The target was a bacterial cyclic nucleotide-binding domain-containing protein, and the sequence used may be one domain of it. Its binding site was a largely hydrophobic surface, formed mainly by helices, with contributions from loops and strands and a few charged side chains.

Target sequence: MKTIAALLHEHPFFQGLPDSDLDFLASCAKNCVYHSGDYLARENTPANHFFLIRAGRVAVESFVPNHGSLCLLTLHAGDIFGWSWLFPPYISAFDAKALDEVRSLRLGGACLREKCEKEPSLGFELMKRFARIATERLQSARIQLLDIYGPNPSHLGKSP

Starting design, a 63-residue minibinder: GDEEFEKIAKSLDSDEQVEYAIETYTKKGKSPQEIMEIAFNMKHLFTFSMLARLLRKLLGNAI

Folding the sequences together gives this model.
């Protein structure tokens, strides 16, 4: 079976990073399996993980009063989810629900923050990649930025 | 070039430093990516958590 570091290397998010960086991050990572209907993250709960989807489909959903849960976006292999670990209070703005069998690398947010503090150049590179993805998703789907600005009052501050 | 920025920023708390960086470098015509790179090169002023807050604000301003 492939090592965690090898799985990190295969994911597009980490393309171009040196093997030493991936080895450094590997201790934060677990290979997880989710079944249809399982939640990777729940809206308005602590969301202290970063997810890299390897297989399957994940629905990003939000509850809208009088309308129920709305699917805002479907993520696939090669996509990422969960940026809330970067921003206090580290609360998910969305549900992330597995639509079928999902295989995901899951990185612990506290572990990531600690490693990025120890290796600032790595932290900066990860943030550059987050910024690029967020910008691309904003241009194609406004709703992707709701994970940053979500219904949590601290996330809604610049939406008005 | 950034010595005057650093001198003033040292007297600010961390939230004020983030705001001052955005203000200063946006007025100089820097893109969000350029501002992140400038802040990264000032590691003695910007911790990782401050860089995360900077990114959050810059993405909000891109809308």
């Amino acid at each position: 079976m492939k090592t965690i570091a090898a799985l990190l290397h295969e994911h597009p998010f980490f393309q171009g990073l040196p093997d030493s960086d991936l080895d450094f991050l590997a201790s934060c990572a677990k290979n997880c399996v989710y079944h249809s209907g399982d939640y990777l993250a729940r809206e308005n709960t602590p969301a202290n993980h970063f997810f890299l989807i390897r297989a399957g489909r994940v629905a990003v959903e939000s509850f809208v009063p009088n309308h129920g849960s709305l699917c805002l976006l479907t993520l696939h292999a090669g996509d990422i989810f969960g940026w809330s670990w970067l921003f206090p209070p580290y609360i998910s703005a969305f549900d992330a629900k597995a639509l079928d069998e999902v295989r995901s690398l899951r990185l612990g947010g506290a572990c990531l923050r600690e490693k990025c503090e120890k290796e600032p150049s790595l932290g900066f590179e990860l943030m550059k990649r987050f910024a690029r993805i967020a910008t691309e998703r904003l241009q194609s789907a406004r709703i992707q930025l709701l994970d940053i600005y979500g219904p949590n009052p601290s996330h809604l501050g610049k939406s008005p | 070039g950034d010595e005057e920025f650093e001198k003033i920023a040292k007297s600010l708390d961390s939230d004020e430093q983030v705001e001052y960086a955005i203000e200063t470098y946006t007025k100089k015509g820097k893109s969000p990516q350029e501002i992140m790179e400038i802040a990264f090169n000032m590691k003695h002023l910007f911790t990782f958590s401050m860089l995360a807050r900077l990114l959050r604000k810059l993405l909000g301003n891109a809308i």

All structures and binding changes described here came from a computational model that predicted and judged each interface, and none was measured.

At the start, the binder's fourth helix supplied most of the interface. Its Phe48 lay against target Trp85, Leu86, Cys116, Gly123 and Met127. Further along, binder Leu51 met target Met127, Ala52 met Leu86 and Phe87, Leu55 met Ala131, Arg56 met Phe87 and Pro88, and Leu59 met Ala134. From the binder's third helix, Phe40 rested on target Phe124, and Glu37 formed a salt bridge with target Lys128. Each round made one mutation in the running best binder and was compared with it.

## Round 1: Phe40 to Lys

Predicted binding was reduced by changing Phe40 to Lys. The phenyl ring had rested on target Phe124, whereas the lysine variant could not be placed reliably. A flexible, charged chain was probably a poor partner for that aromatic surface.

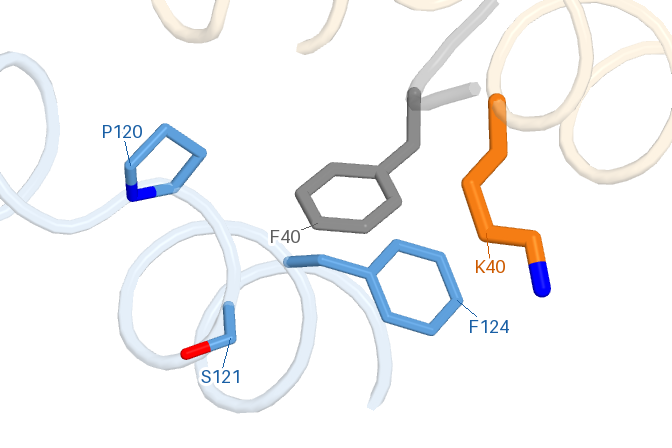
Phe40 to Lys near target Pro120, Ser121 and Phe124, with the old side chain gray, the new one orange and target residues blue. Dashes in these pictures mark polar contacts in a single prediction; some don't hold up in repeat predictions, and the text doesn't count them.

## Round 2: Phe40 to Tyr

Phe40 to Tyr was predicted to be tolerated, ranking about level with the start. Tyrosine kept the contact with target Phe124, suggesting that the shared ring did the work and the hydroxyl added little. The starting design remained the running best.

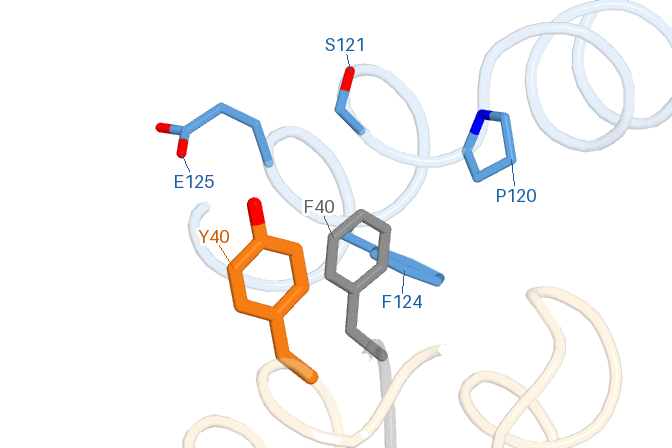
Phe40 to Tyr beside target Pro120, Ser121, Phe124 and Glu125.

## Round 3: Arg56 to Lys

With Arg56 to Lys, predicted binding was essentially unchanged. Like arginine, lysine leaned on target Phe87 and hydrogen-bonded to the Pro88 backbone, although binder Leu51 lost touch with target Met127. Either long, positive side chain apparently served here, and arginine stayed.

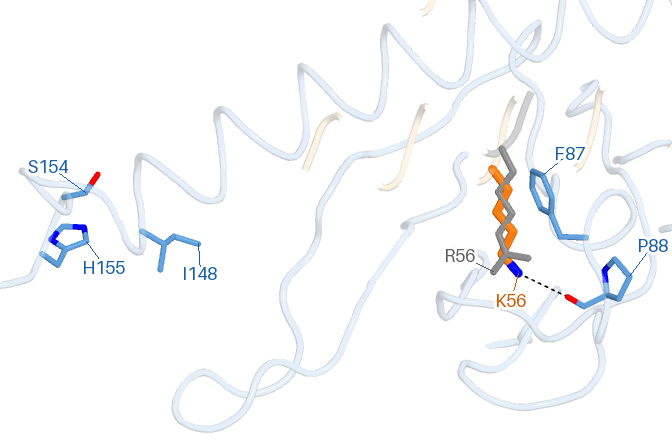
Arg56 to Lys with target Phe87, Pro88, Ile148, Ser154 and His155.

## Round 4: Leu51 to Tyr

Leu51 to Tyr came out far ahead in the prediction. Leucine had reached only target Met127, while tyrosine covered Phe124 as well. The binder also shifted, bringing its Leu55 onto target Phe130, Leu59 onto Ala131 and Ala62 onto Ala134. The gain may have reflected both broader local packing and this new seating. The variant became the running best.

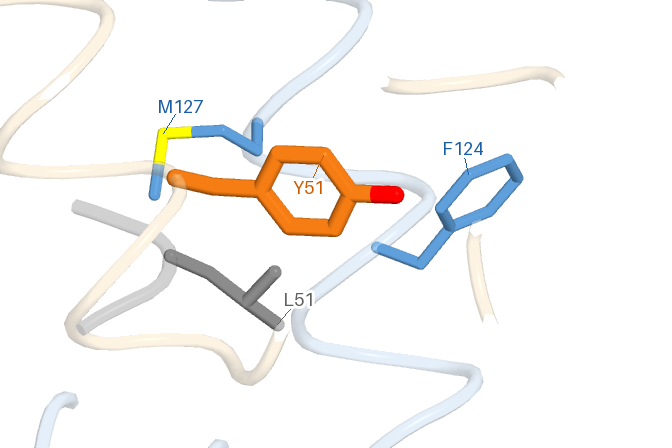
Leu51 to Tyr with target Phe124 and Met127.

## Round 5: Phe40 to Ile

Predicted affinity fell sharply with Phe40 to Ile. In the new running best, Phe40 spanned target Phe124, Met127, Lys128 and Ala131, but isoleucine yielded no dependable bound structure. Hydrophobicity alone seemed insufficient, perhaps because a branched chain could not cover the same surface as a flat ring.

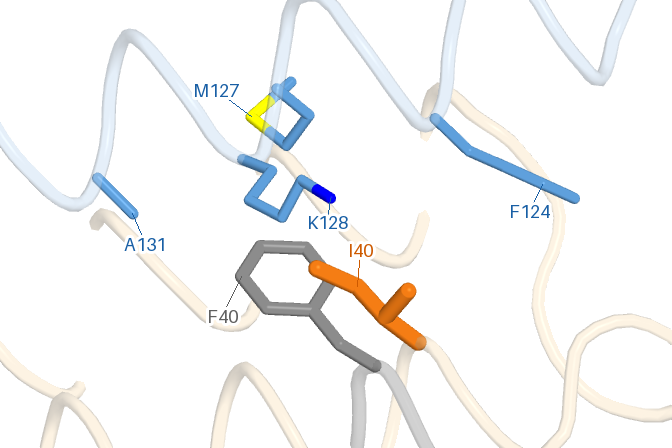
Phe40 to Ile among target Phe124, Met127, Lys128 and Ala131.

## Round 6: Ile63 to Ala

Ile63 to Ala, in the loop at the binder's C-terminus, underperformed badly in silico. Isoleucine had nestled against target Leu72, Leu73 and Phe94. Alanine only grazed target Leu138, and binder Ala62 came away from target Ala134. A methyl group was probably too small to hold the tail on that hydrophobic patch.

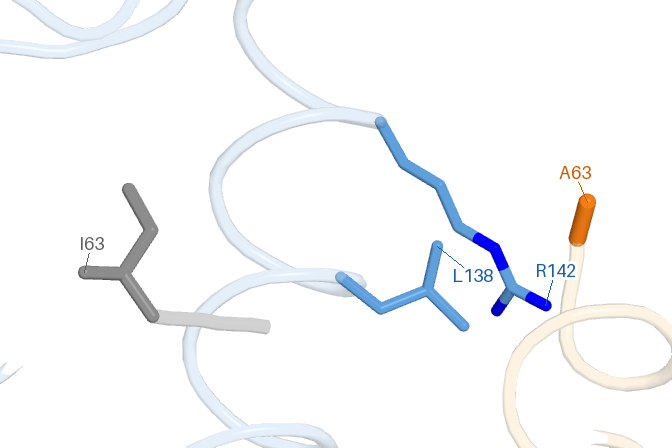
Ile63 to Ala near target Leu138 and Arg142, with the old binder laid onto the new pose.

## Round 7: Tyr51 to Phe

Tyr51 to Phe was predicted to be highly damaging. Tyrosine had lain across target Phe124 and Met127, and without its hydroxyl the model found no convincing arrangement of the complex. This implied that the ring alone was not enough, but no hydrogen bond to the target had been identified for the hydroxyl, so the contacts left the loss unexplained.

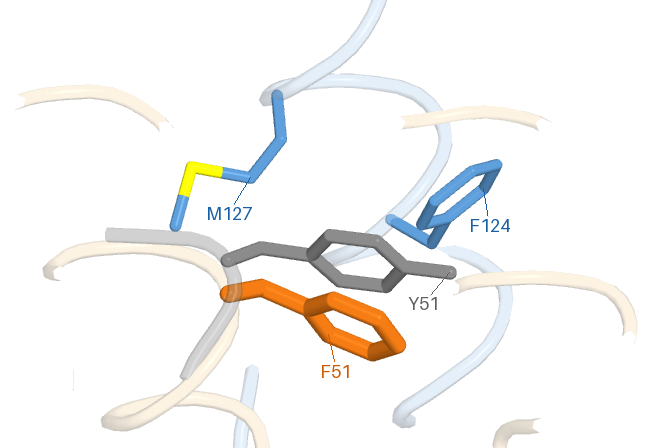
Tyr51 to Phe beside target Phe124 and Met127.

## Round 8: Phe40 to Val

Changing Phe40 to Val greatly reduced predicted binding. The ring's contacts with target Phe124, Met127, Lys128 and Ala131 gave way to an uncertain pose. Valine, branched like isoleucine but shorter, presumably lacked the reach, and its low helix propensity may have added to the cost.

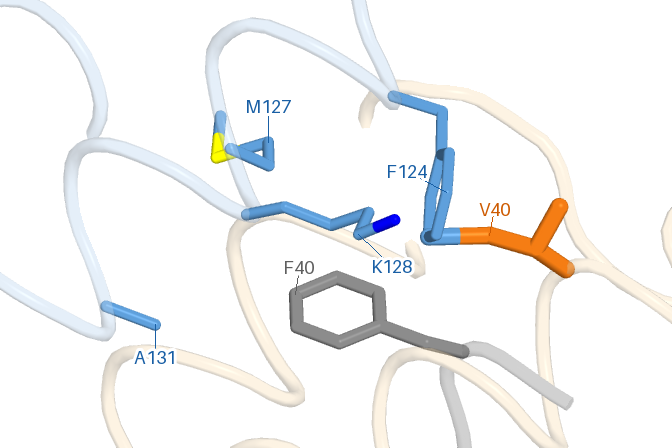
Phe40 to Val with target Phe124, Met127, Lys128 and Ala131.

## Round 9: Phe40 to Ala

Phe40 to Ala came out far behind in the prediction. Once the ring that had covered the target helix from Phe124 to Ala131 was gone, the binder could not be positioned with confidence. Since alanine suits helices well, lost packing was a likelier cause than a weakened binder helix.

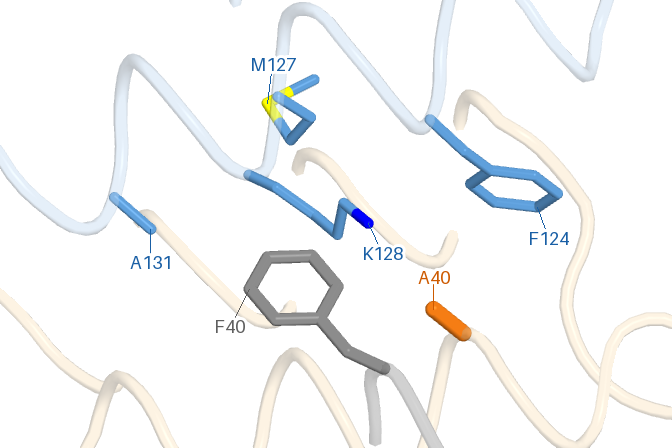
Phe40 to Ala near target Phe124, Met127, Lys128 and Ala131.

## Round 10: Ser49 to Arg

Predicted affinity rose with Ser49 to Arg, in the fourth helix. Serine had made no consistent contact with the target, whereas arginine lay against target Glu117 and formed a salt bridge with it. Length and positive charge together probably let an idle position engage this acidic neighbor. Arg49 joined Tyr51 in the running best.

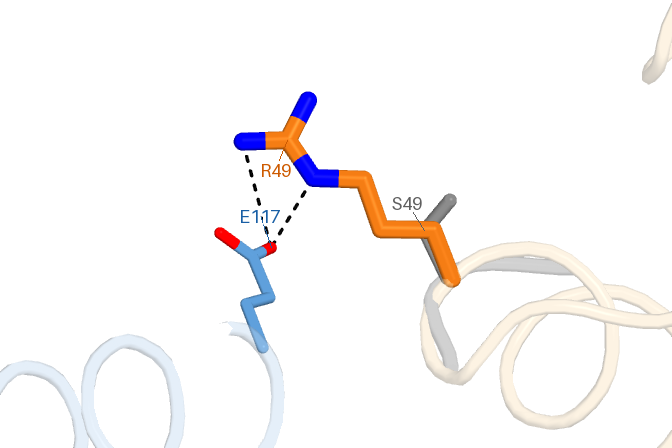
Ser49 to Arg with target Glu117.

## Round 11: Ile63 to Gln

The mutation Ile63 to Gln was predicted to be severely damaging. Isoleucine had touched target Leu72 and Leu73 in the running best, but glutamine found no lasting partner. Binder Phe48 picked up target Trp85, while binder Leu55 and Leu59 lost target Met127 and Ala131, respectively. Taken with the alanine result, this suggested that the tail needed both bulk and nonpolar character.

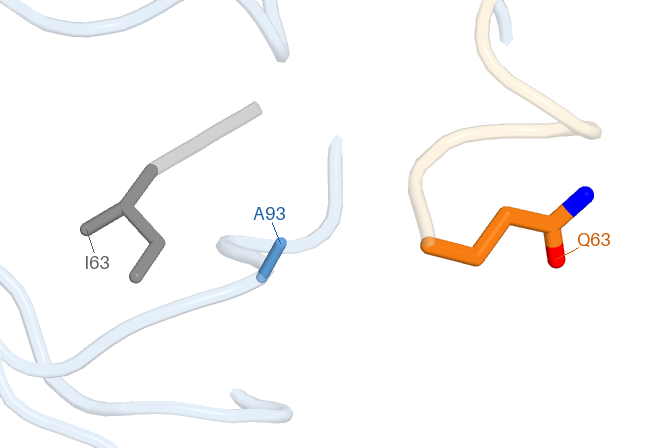
Ile63 to Gln near target Ala93, with the old binder laid onto the new pose.

## Round 12: Phe40 to Asn

Phe40 to Asn underperformed in silico by a wide margin. No trustworthy pose replaced the one in which the ring met target Phe124, Met127, Lys128 and Ala131. A short, polar amide was probably ill matched to a surface made mostly of nonpolar atoms.

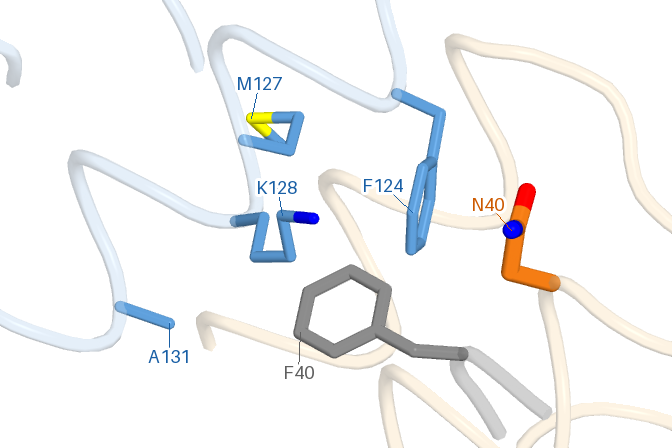
Phe40 to Asn among target Phe124, Met127, Lys128 and Ala131.

## Round 13: Phe48 to Val

With Phe48 to Val, predicted affinity fell steeply. Phenylalanine had sat among target Leu86, Arg113, Cys116, Gly123 and Met127, and the valine variant had no well-defined placement. Lacking a side chain, target Gly123 plausibly left a hollow that a ring could fill and valine could not.

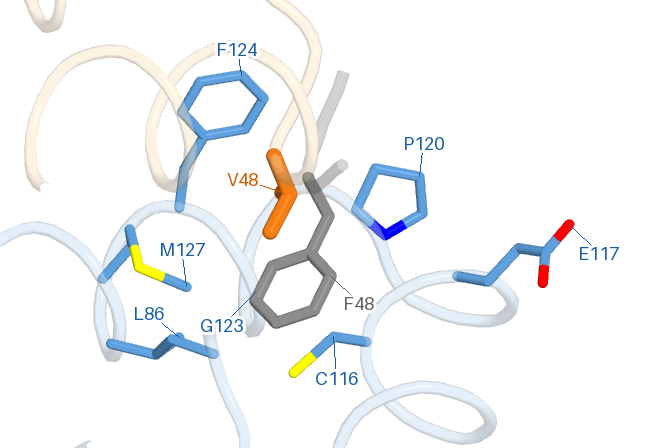
Phe48 to Val with nearby target residues including Leu86, Cys116, Gly123 and Met127.

## Round 14: Tyr51 to Leu

Returning Tyr51 to Leu left the design far behind in the prediction. Leucine kept target Phe124 but lost Met127. Binder Phe40 also parted from target Phe124 and Ala131, and new contacts from binder Met36 to target Ala131 and binder Phe48 to target Trp85 did not compensate. Tyrosine therefore seemed to help seat its neighbors as well as itself.

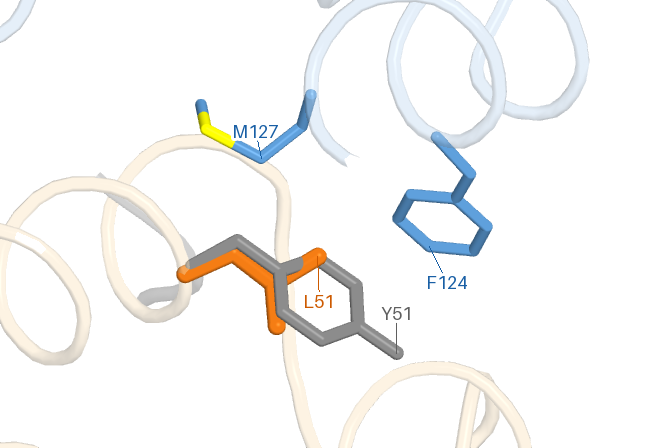
Tyr51 to Leu near target Phe124 and Met127.

## Round 15: Leu55 to Phe

Leu55 to Phe, in the fourth helix, strongly outperformed the running best in silico. Phenylalanine kept leucine's contacts with target Met127, Phe130 and Ala131 and added Trp83, Leu86, Phe87 and Ala134. Leucine had apparently underfilled a pocket whose aromatic lining suited a larger ring. The mutation was carried forward with Arg49 and Tyr51.

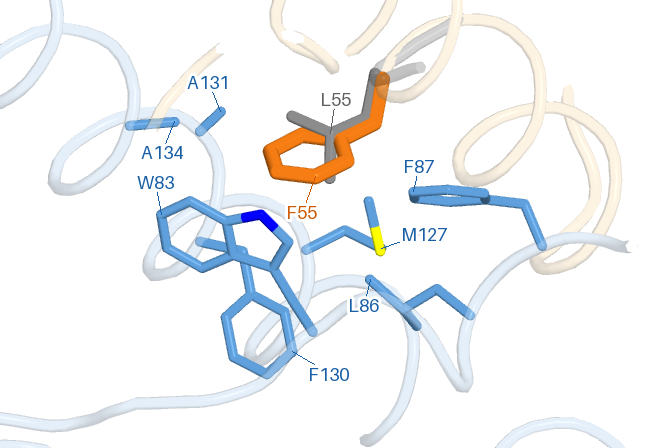
Leu55 to Phe among target Trp83, Leu86, Phe87, Met127, Phe130, Ala131 and Ala134.

## Round 16: Phe48 to Asn

Phe48 to Asn reduced predicted binding. Asparagine stayed against target Gly123 and hydrogen-bonded to the backbone of target Pro120 and Phe124, but gave up the ring's contacts with Leu86, Arg113, Cys116 and Met127. Binder Phe55 lost target Leu86 too. The new hydrogen bonds, which replaced bonds to water, probably could not repay the lost hydrophobic burial.

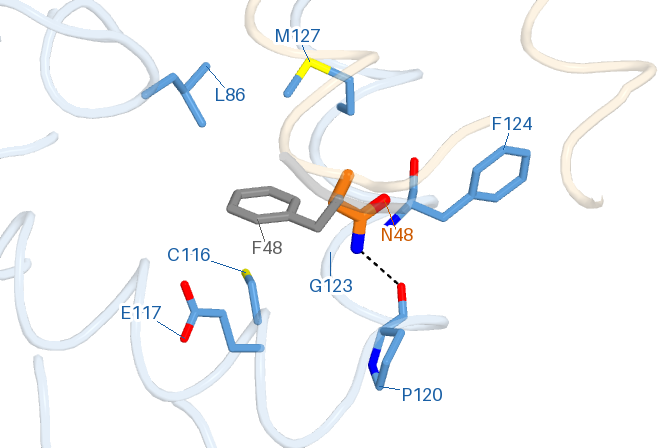
Phe48 to Asn with target residues including Leu86, Pro120, Gly123 and Phe124.

## Round 17: Phe40 to Asn

Tried again with Phe55 in place, Phe40 to Asn was predicted to be very damaging. This time the binder could be placed, but asparagine touched only target Phe124, leaving Met127, Lys128 and Ala131. Fuller packing at binder position 55 did not appear to make the ring at 40 dispensable.

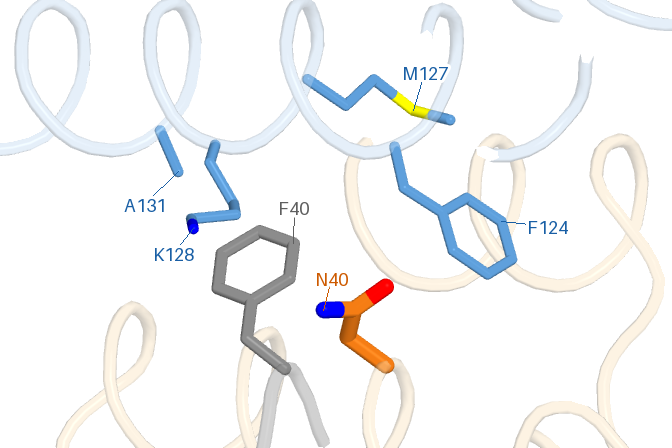
Phe40 to Asn beside target Phe124, Met127, Lys128 and Ala131.

## The final design and the target's preferences

The best design overall combined Leu51 to Tyr, Ser49 to Arg and Leu55 to Phe. It came out far ahead of the start in the prediction, and its interface was modelled with confidence.

Final sequence: GDEEFEKIAKSLDSDEQVEYAIETYTKKGKSPQEIMEIAFNMKHLFTFRMYARLFRKLLGNAI

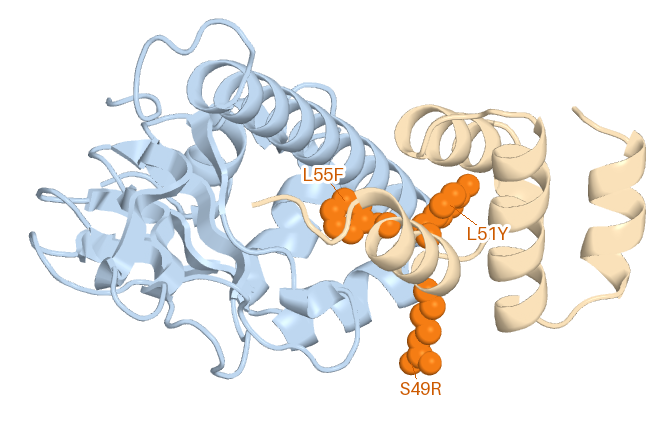
The whole final complex, with the target pale blue, the binder pale orange and side chains that differ from the start as orange spheres.

The predictions favored an aromatic cluster on the binder, gathered around target Met127. Position 40 needed a ring against target Phe124, with tyrosine matching phenylalanine in the starting design. Position 48 did best with phenylalanine over target Gly123, position 51 specifically with tyrosine, and position 55 with phenylalanine reaching toward target Trp83 and Phe87.

Around that core, the model preferred a bulky nonpolar residue at binder position 63, against target Leu72 and Leu73, and arginine at 49, opposite target Glu117. Binder position 56 accepted arginine or lysine. The changes to avoid, by these predictions, were aliphatic, polar or charged replacements for the ring at 40, smaller side chains at 48, leucine or phenylalanine at 51, and a small or polar residue at 63.